# Mutating a nanobody against a Clostridiaceae transcriptional repressor

The target was a transcriptional repressor from Clostridiaceae.

Target sequence: MNTLEGLSIKQKIVYDIFKKNPLSIFNIQGIVKKIDEKNEKISKRTVYRALEKLIAIKKIYCNDFYKGMRYFQLVENNYCFIVCKKCKQKKSIPLNEEKIKYDREKFEILGTGIVYYGICTNCKNKSS

Starting nanobody: QVQLVESGGGLVQAGGSLRLSCAASGRTSDIAAIGWFRQAQGKEREFVATIDLRFPGTYYTNSVKGRFTISRDDATNTVYLQMNSLKPEDTAIYYCAAADIGSLYTTDDEKEYDYWGQGTQVTVSS

Predicted structure:
């Protein structure tokens, strides 16, 4: 069953923002900014309706309030990123699931999240 | 195009409770959130609480967390603010406000609310 059949062209553009940024968490202003960067003309009202549809078909979900705003992210079962402990730079990297073969025979694994912590080259090369 | 009518205000002793009601009518299908703001005499209007009608959730200013609860009755299109453990500093005119999905980024910013009720006075005596 294809749960994406009912999306308009504009709603698919909104969904693509999440798919191209699977670890990102967006408020509505952030989504509008990404749309503007793509030179698309999609109203805030249309963004709202796209988000409603994407939640209804379980492609994204809405987080709790943070500082008066709602945040949205892809329903993502898998992610991997690396964080610099000094500058706090965060980068998404490919998840290699072959290294994580835990409980596949006893559990249905719904998702895998890995975070590496380190010091990026820029921070490592600074004097200290 | 959207009308909001508050009710339930009045005089109450410190430590007491009140429940405010906000009845919404008109073209309500595109309302993203309904919130409560209050204005004490001589002060600027401040955010109290909001309920998100599109992506269910509630948000409160810190001074009312744990004492106030915002809720919705879908059958009557009415939003409530239950105010418990009331303090004299809660004395204010309380306004119900509604924001259209075209206007709302931040639910505690009164400039983004398009429709306002007339206000209802809450007075908390010691």
């Amino acid at each position: 069953m294809n749960t994406l059949e009912g999306l308009s062209i504009k709603q698919k553009i909104v969904y693509d923002i999440f798919k191209k940024n699977p670890l990102s968490i967006f408020n509505i202003q952030g989504i509008v900014k990404k749309i503007d960067e793509k030179n698309e003309k999609i109203s805030k009202r249309t963004v709202y309706r796209a988000l409603e549809k994407l939640i209804a078909i379980k492609k994204i979900y809405c987080n709790d309030f943070y500082k008066g705003m709602r945040y949205f992210q892809l329903v993502e079962n898998n992610y991997c990123f690396i964080v610099c402990k000094k500058c706090k730079q965060k980068k998404s990297i490919p998840l290699n699931e072959e290294k994580i073969k835990y409980d596949r025979e006893k559990f249905e694994i719904l998702g895998t999240g890995i975070v590496y912590y380190g010091i990026c080259t820029n921070c490592k090369n600074k004097s200290s | 195009q959207v009308q909001l009518v508050e009710s339930g205000g009045g005089l109450v002793q410190a430590g007491g409770s009140l429940r405010l009601s906000c009845a919404a009518s008109g073209r309500t299908s595109d309302i993203a959130a309904i919130g409560w703001f209050r204005q004490a005499q001589g002060k600027e209007r401040e955010f109290v609480a909001t309920i998100d009608l599109r992506f269910p959730g509630t948000y409160y200013t810190n001074s009312v967390k744990g004492r106030f609860t915002i809720s919705r009755d879908d059958a009557t299109n009415t939003v409530y603010l239950q105010m418990n453990s009331l303090k004299p500093e809660d004395t204010a005119i309380y306004y119900c406000a509604a924001a259209d999905i075209g206007s709302l980024y931040t639910t505690d910013d009164e400039k983004e609310y398009d429709y306002w009720g007339q206000g209802t006075q809450v007075t908390v005596s010691s």

All structures and binding effects described here were computed, not measured.

## Step 1: Gly57Ser

Serine replaced the binder's Gly57 (numbered sequentially along the chain), a CDR2 residue that grazed target Phe65 and Arg70. The predicted effect on binding was a probable impairment, so the starting design remained the current lead.

Ser57 hydrogen-bonded to target Asp64 and rested against Phe65, but binder Pro56 lost its backbone hydrogen bond to target Arg70. Accommodating a side chain may have shifted the loop, costing more than the new contacts repaid.

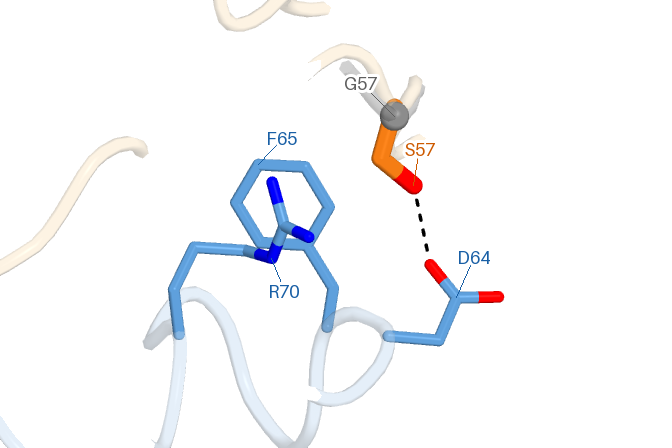
Gly57Ser beside target Asp64, Phe65 and Arg70, with the old residue in gray, the new one in orange and target residues in blue. Each close-up shows one of several predicted models, with close polar atoms joined by dashes; only those that persist from model to model count as bonds in the text.

## Step 2: Gly102Leu

In the binder's CDR3, Gly102 made only glancing contact with target Lys44 and Arg45. With leucine there, the predicted call was greatly reduced binding, and the mutation was dropped.

The variant could not be placed reliably on the target, leaving no contacts to interpret. The loop may have needed glycine's small size or backbone freedom.

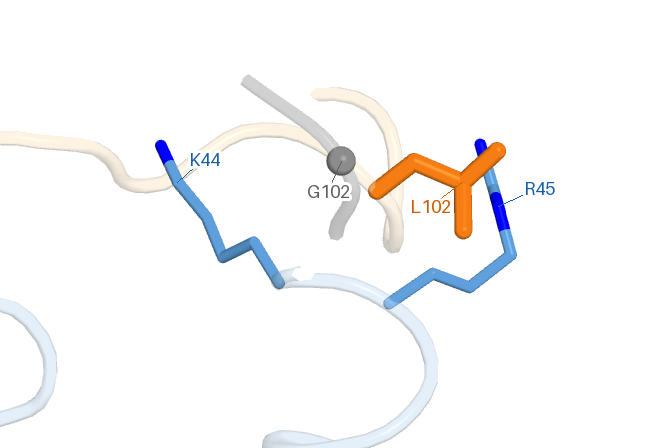
Gly102Leu laid onto the earlier design's pose, with target Lys44 and Arg45.

## Step 3: Ile101Val

Binder Ile101, in CDR3, nestled against target Arg45, Tyr48 and Arg49. Shortening it to valine was predicted to give a far poorer binder than the current lead, so isoleucine stayed.

No dependable bound arrangement emerged. Valine is only one carbon smaller, which suggested that filling the space between the target's aromatic ring and arginine stems mattered greatly.

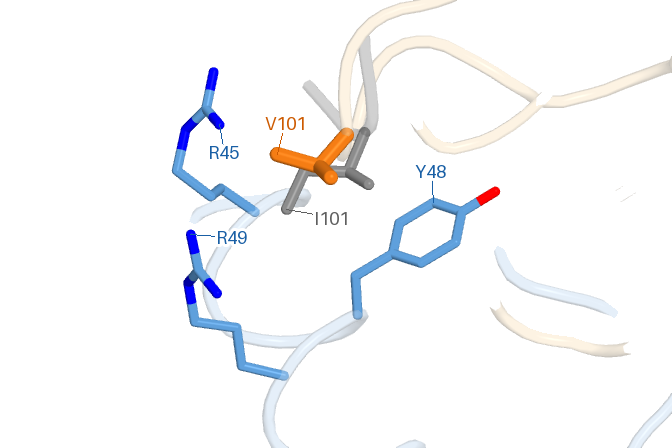
Ile101Val laid onto the earlier design's pose, with target Arg45, Tyr48 and Arg49.

## Step 4: Thr107Val

Valine replaced the binder's CDR3 residue Thr107, which lay against target Phe65 and hydrogen-bonded to the Gly68 backbone through both its own backbone and its hydroxyl. The prediction was a probable improvement, and the variant became the current lead.

Val107 kept the bond between backbones and packed against target Phe65 and Gly68. Exchanging a hydroxyl for a methyl preserves shape, and beside an aromatic ring the nonpolar surface was apparently worth more than the lost hydrogen bond.

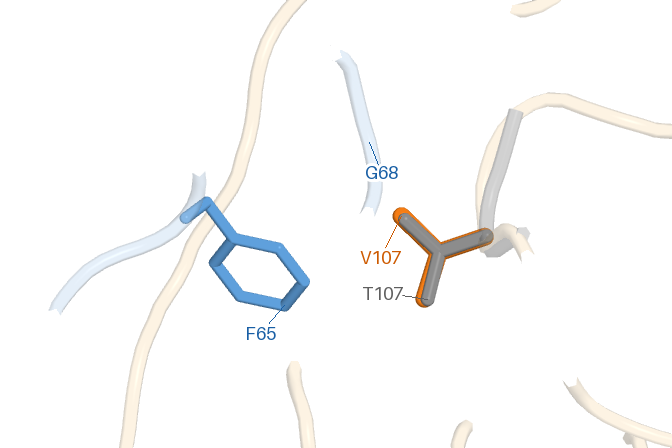
Thr107Val with target Phe65 and Gly68.

## Step 5: Thr106Lys

The neighboring binder residue, Thr106, sat against target Gly68 and Met69. For lysine in its place, the computed call was enhanced binding, and the mutation joined Val107 in the current lead.

Lys106 retained both contacts and added a hydrogen bond to the backbone of target Lys67. Its long, flexible side chain probably let the amino group reach a carbonyl that threonine could not.

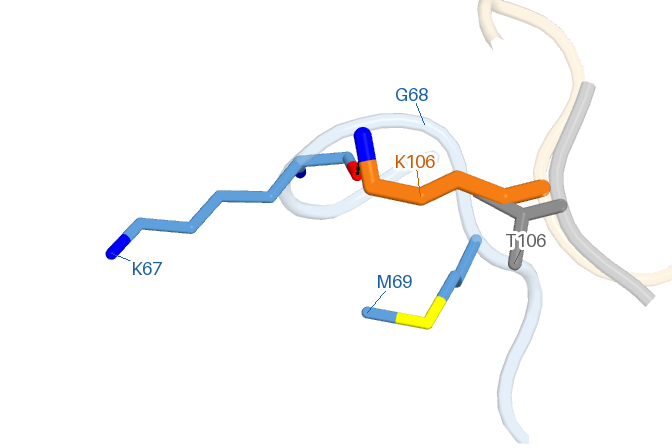
Thr106Lys with target Lys67, Gly68 and Met69.

## Step 6: Asp30Tyr

In CDR1, binder Asp30 formed salt bridges with target Arg45 and Arg49. Substituting tyrosine was expected to make a poorer binder than the current lead, and aspartate was kept.

Tyr30 only brushed the arginines. Binder Ala32 lost contact with target Tyr48, although binder Leu104 gained a backbone hydrogen bond to that tyrosine and binder Arg54 no longer sat near the like charge of target Arg49. The lost salt bridges likely outweighed these compensations.

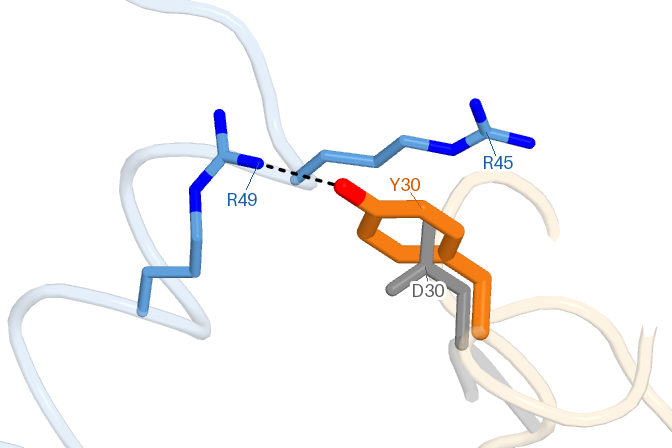
Asp30Tyr with target Arg45 and Arg49.

## Step 7: Asp52Asn

Asparagine replaced the binder's CDR2 residue Asp52, which touched target Phe65 and formed a salt bridge with Arg70. The modelled result was a probable large impairment, and the mutation was discarded.

The variant had no reliable predicted placement. Because asparagine keeps roughly aspartate's shape but lacks its charge, the missing salt bridge was the likeliest cause.

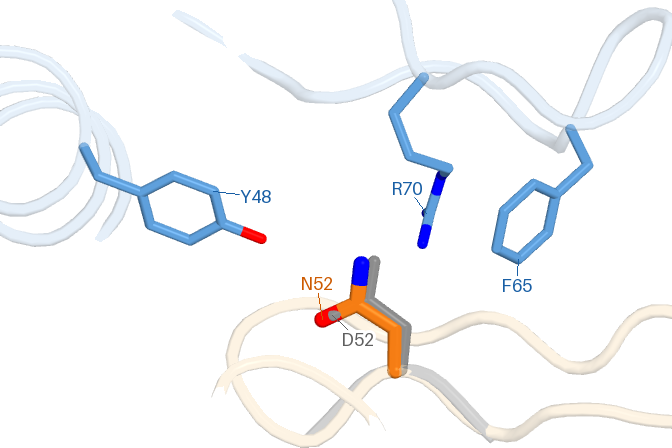
Asp52Asn laid onto the earlier design's pose, with target Tyr48, Phe65 and Arg70.

## Step 8: Asp108Asn

Binder Asp108, in CDR3, scarcely reached target Lys67 and Gly68. Changing it to asparagine was predicted to do essentially nothing to binding, and the current lead stood.

Asn108 remained just as peripheral, while binder Lys106 lost its hydrogen bond to the target's Lys67 backbone. An aspartate without a salt bridge seemed dispensable, and that hydrogen bond was perhaps not the whole reason for lysine's earlier benefit.

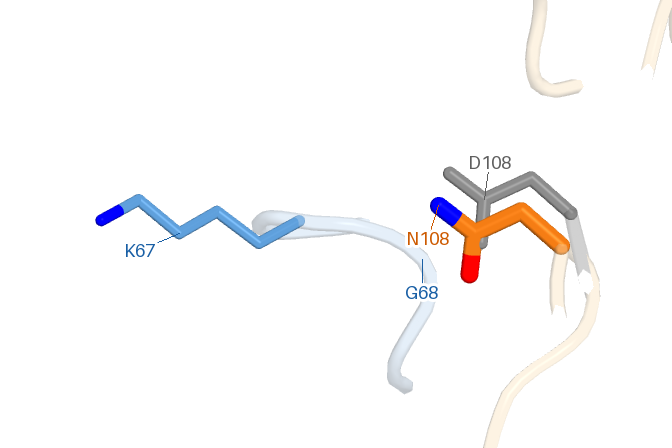
Asp108Asn with target Lys67 and Gly68.

## Step 9: Ser103Arg

The binder's Ser103, in CDR3, made a backbone hydrogen bond with target Lys44. The arginine variant was computed to be roughly on par with the current lead and was not adopted.

Arg103 found no lasting partner on the target. The contacts did not explain why losing the hydrogen bond carried no apparent cost.

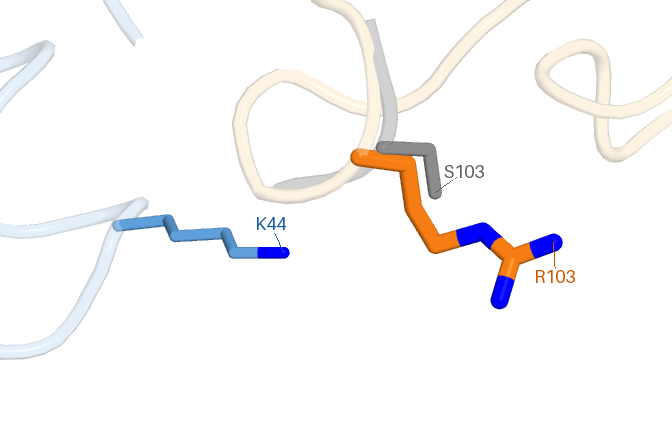
Ser103Arg with target Lys44.

## Step 10: Gly57Asp

Binder Gly57, lightly touching target Phe65 and Arg70, was now changed to aspartate. The prediction was a probable severe impairment, so glycine stayed.

No trustworthy complex was obtained. Together with the serine result, this suggested that the CDR2 loop tolerated a side chain poorly here. Repulsion from target Asp64, which serine had reached, may have added to the penalty.

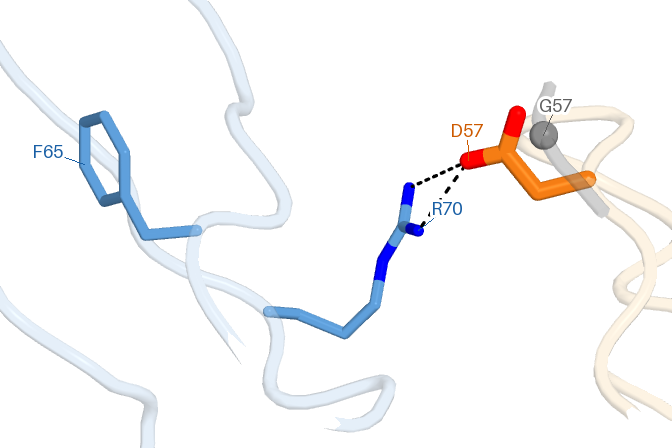
Gly57Asp laid onto the earlier design's pose, with target Phe65 and Arg70.

## Step 11: Leu104Tyr

Tyrosine replaced the binder's CDR3 residue Leu104, whose contact was a backbone hydrogen bond with target Lys44. The predicted call was stronger binding, and Tyr104 entered the current lead alongside Lys106 and Val107.

Tyr104 preserved that bond and settled against target Ile28 and Tyr48. Its broad ring probably covered hydrophobic surface that leucine had left unused.

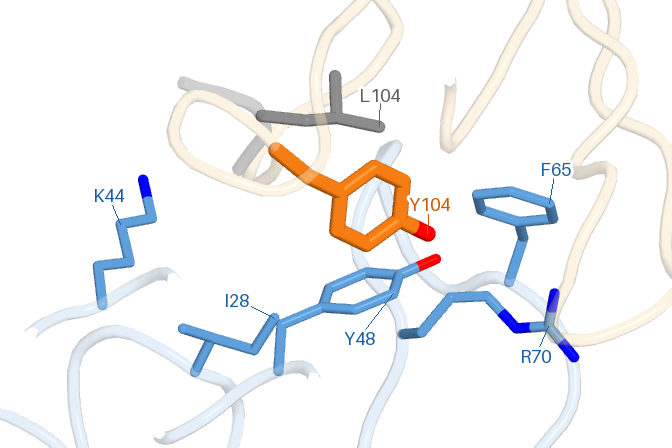
Leu104Tyr with target Ile28, Lys44, Tyr48, Phe65 and Arg70.

## Step 12: Tyr104Trp

Binder Tyr104, with its contacts to target Ile28, Tyr48 and Lys44, was enlarged to tryptophan. The variant was modelled as a poorer binder than the current lead, and tyrosine was retained.

Trp104 still met target Ile28 and Tyr48 and also reached Arg70, but binder positions 103 and 104 both lost their backbone hydrogen bonds to target Lys44. The larger ring may have displaced the loop.

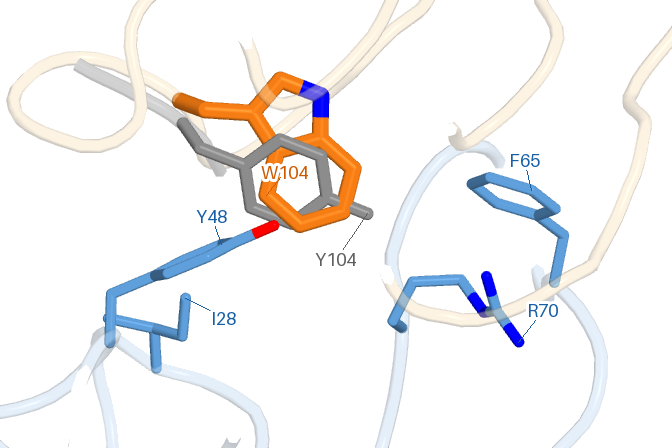
Tyr104Trp with target Ile28, Tyr48, Phe65 and Arg70.

## Step 13: Tyr59Phe

In CDR2, binder Tyr59 lay across target Phe65, Lys67 and Gly68 and hydrogen-bonded to the Gly68 backbone. Mutation to phenylalanine was predicted to be a wash, leaving the current lead unchanged.

Phe59 lost the hydrogen bond but kept the packing, which suggested that the ring did most of the work.

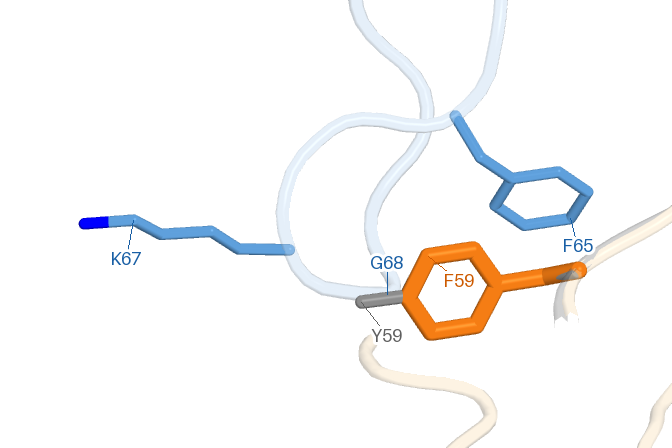
Tyr59Phe with target Phe65, Lys67 and Gly68.

## Step 14: Asp100Glu

The binder's Asp100, in CDR3, formed a salt bridge with target Arg45. For the longer glutamate, the computed call was reduced binding, and the mutation was set aside.

Glu100 made no stable contact with the target. Binder Ile101, Ser103 and Tyr104 also lost their respective contacts with target Arg49, Lys44 and Ile28. Charge alone seemed insufficient: aspartate's length probably let the salt bridge form without disturbing the loop.

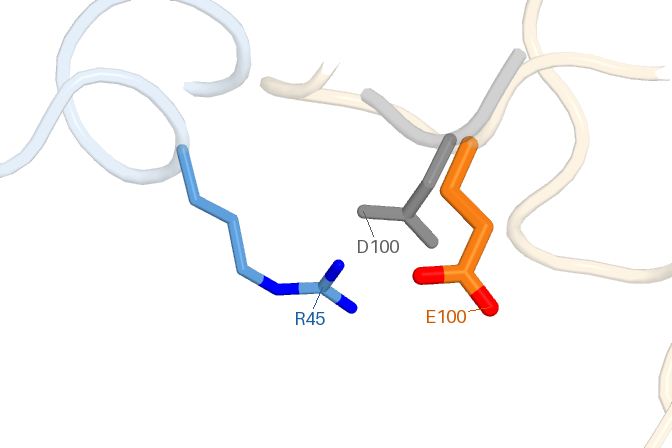
Asp100Glu with target Arg45.

## Step 15: Tyr105Asn

Binder Tyr105, in CDR3, hydrogen-bonded to target Asn27 and leaned on Asn27, Gln29 and Met69. With asparagine there, predicted binding was about level with the current lead, which kept its tyrosine.

Asn105 touched only target Gln29. The ring's other contacts apparently brought little net benefit, for reasons the structure left unclear.

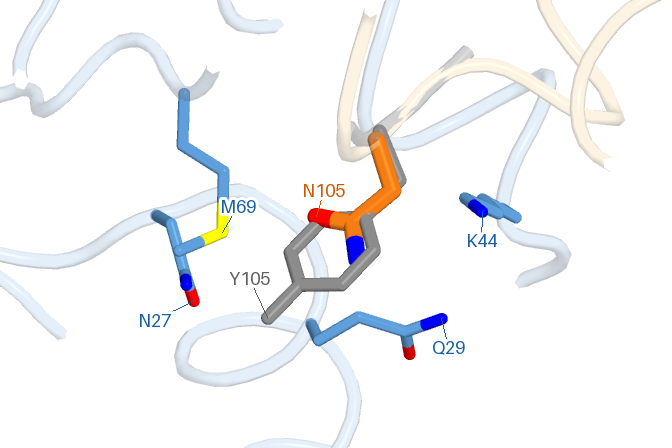
Tyr105Asn with target Asn27, Gln29, Lys44 and Met69.

## Step 16: Asp100Pro

Proline replaced binder Asp100, the salt-bridge partner of target Arg45. The modelled effect was a probable impairment, and aspartate stayed.

Pro100 had no persistent target contact, and binder Ile101, Ser103 and Tyr104 lost the same interactions as with glutamate. Such similar damage from very different residues pointed to the missing salt bridge more than to proline's rigidity.

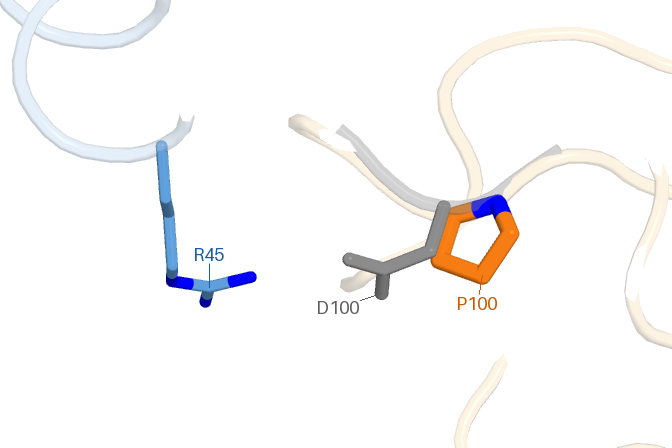
Asp100Pro with target Arg45.

## The final design: Leu104Tyr, Thr106Lys and Thr107Val

The best design carried these three CDR3 mutations. It was predicted to bind far better than the starting nanobody, and its interface was modelled with confidence.

Final sequence: QVQLVESGGGLVQAGGSLRLSCAASGRTSDIAAIGWFRQAQGKEREFVATIDLRFPGTYYTNSVKGRFTISRDDATNTVYLQMNSLKPEDTAIYYCAAADIGSYYKVDDEKEYDYWGQGTQVTVSS

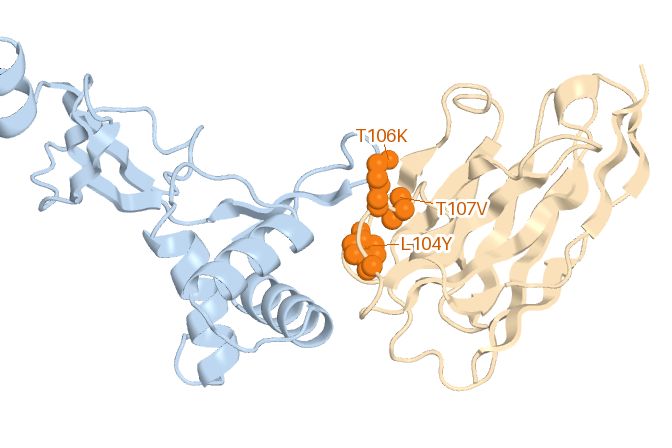
The whole final complex, with the target in pale blue, the binder in pale orange and the side chains that differ from the start as orange spheres.

## What this target wanted from a binder

The predictions favored well-placed aspartates facing the target's arginines: binder Asp30 against Arg45 and Arg49, Asp52 against Arg70, and Asp100 against Arg45. They also favored close packing, with binder Ile101 and Tyr104 on target Tyr48, a nonpolar valine at 107 beside target Phe65, and a long lysine at 106 along the target's Lys67 to Met69 stretch. Either tyrosine or phenylalanine served at binder position 59. Binder Phe55 covered a largely hydrophobic patch and binder Arg54 paired with target Glu52, but neither was tested.

The predictions disfavored neutralizing the paired aspartates, lengthening Asp100, trimming Ile101, enlarging Tyr104 to tryptophan, and the side chains tried at Gly57 and Gly102. Binder positions 103, 105 and 108 tolerated their substitutions without gain. Overall, predicted binding improved where a side chain added contact while the loops kept their existing backbone hydrogen bonds to the target.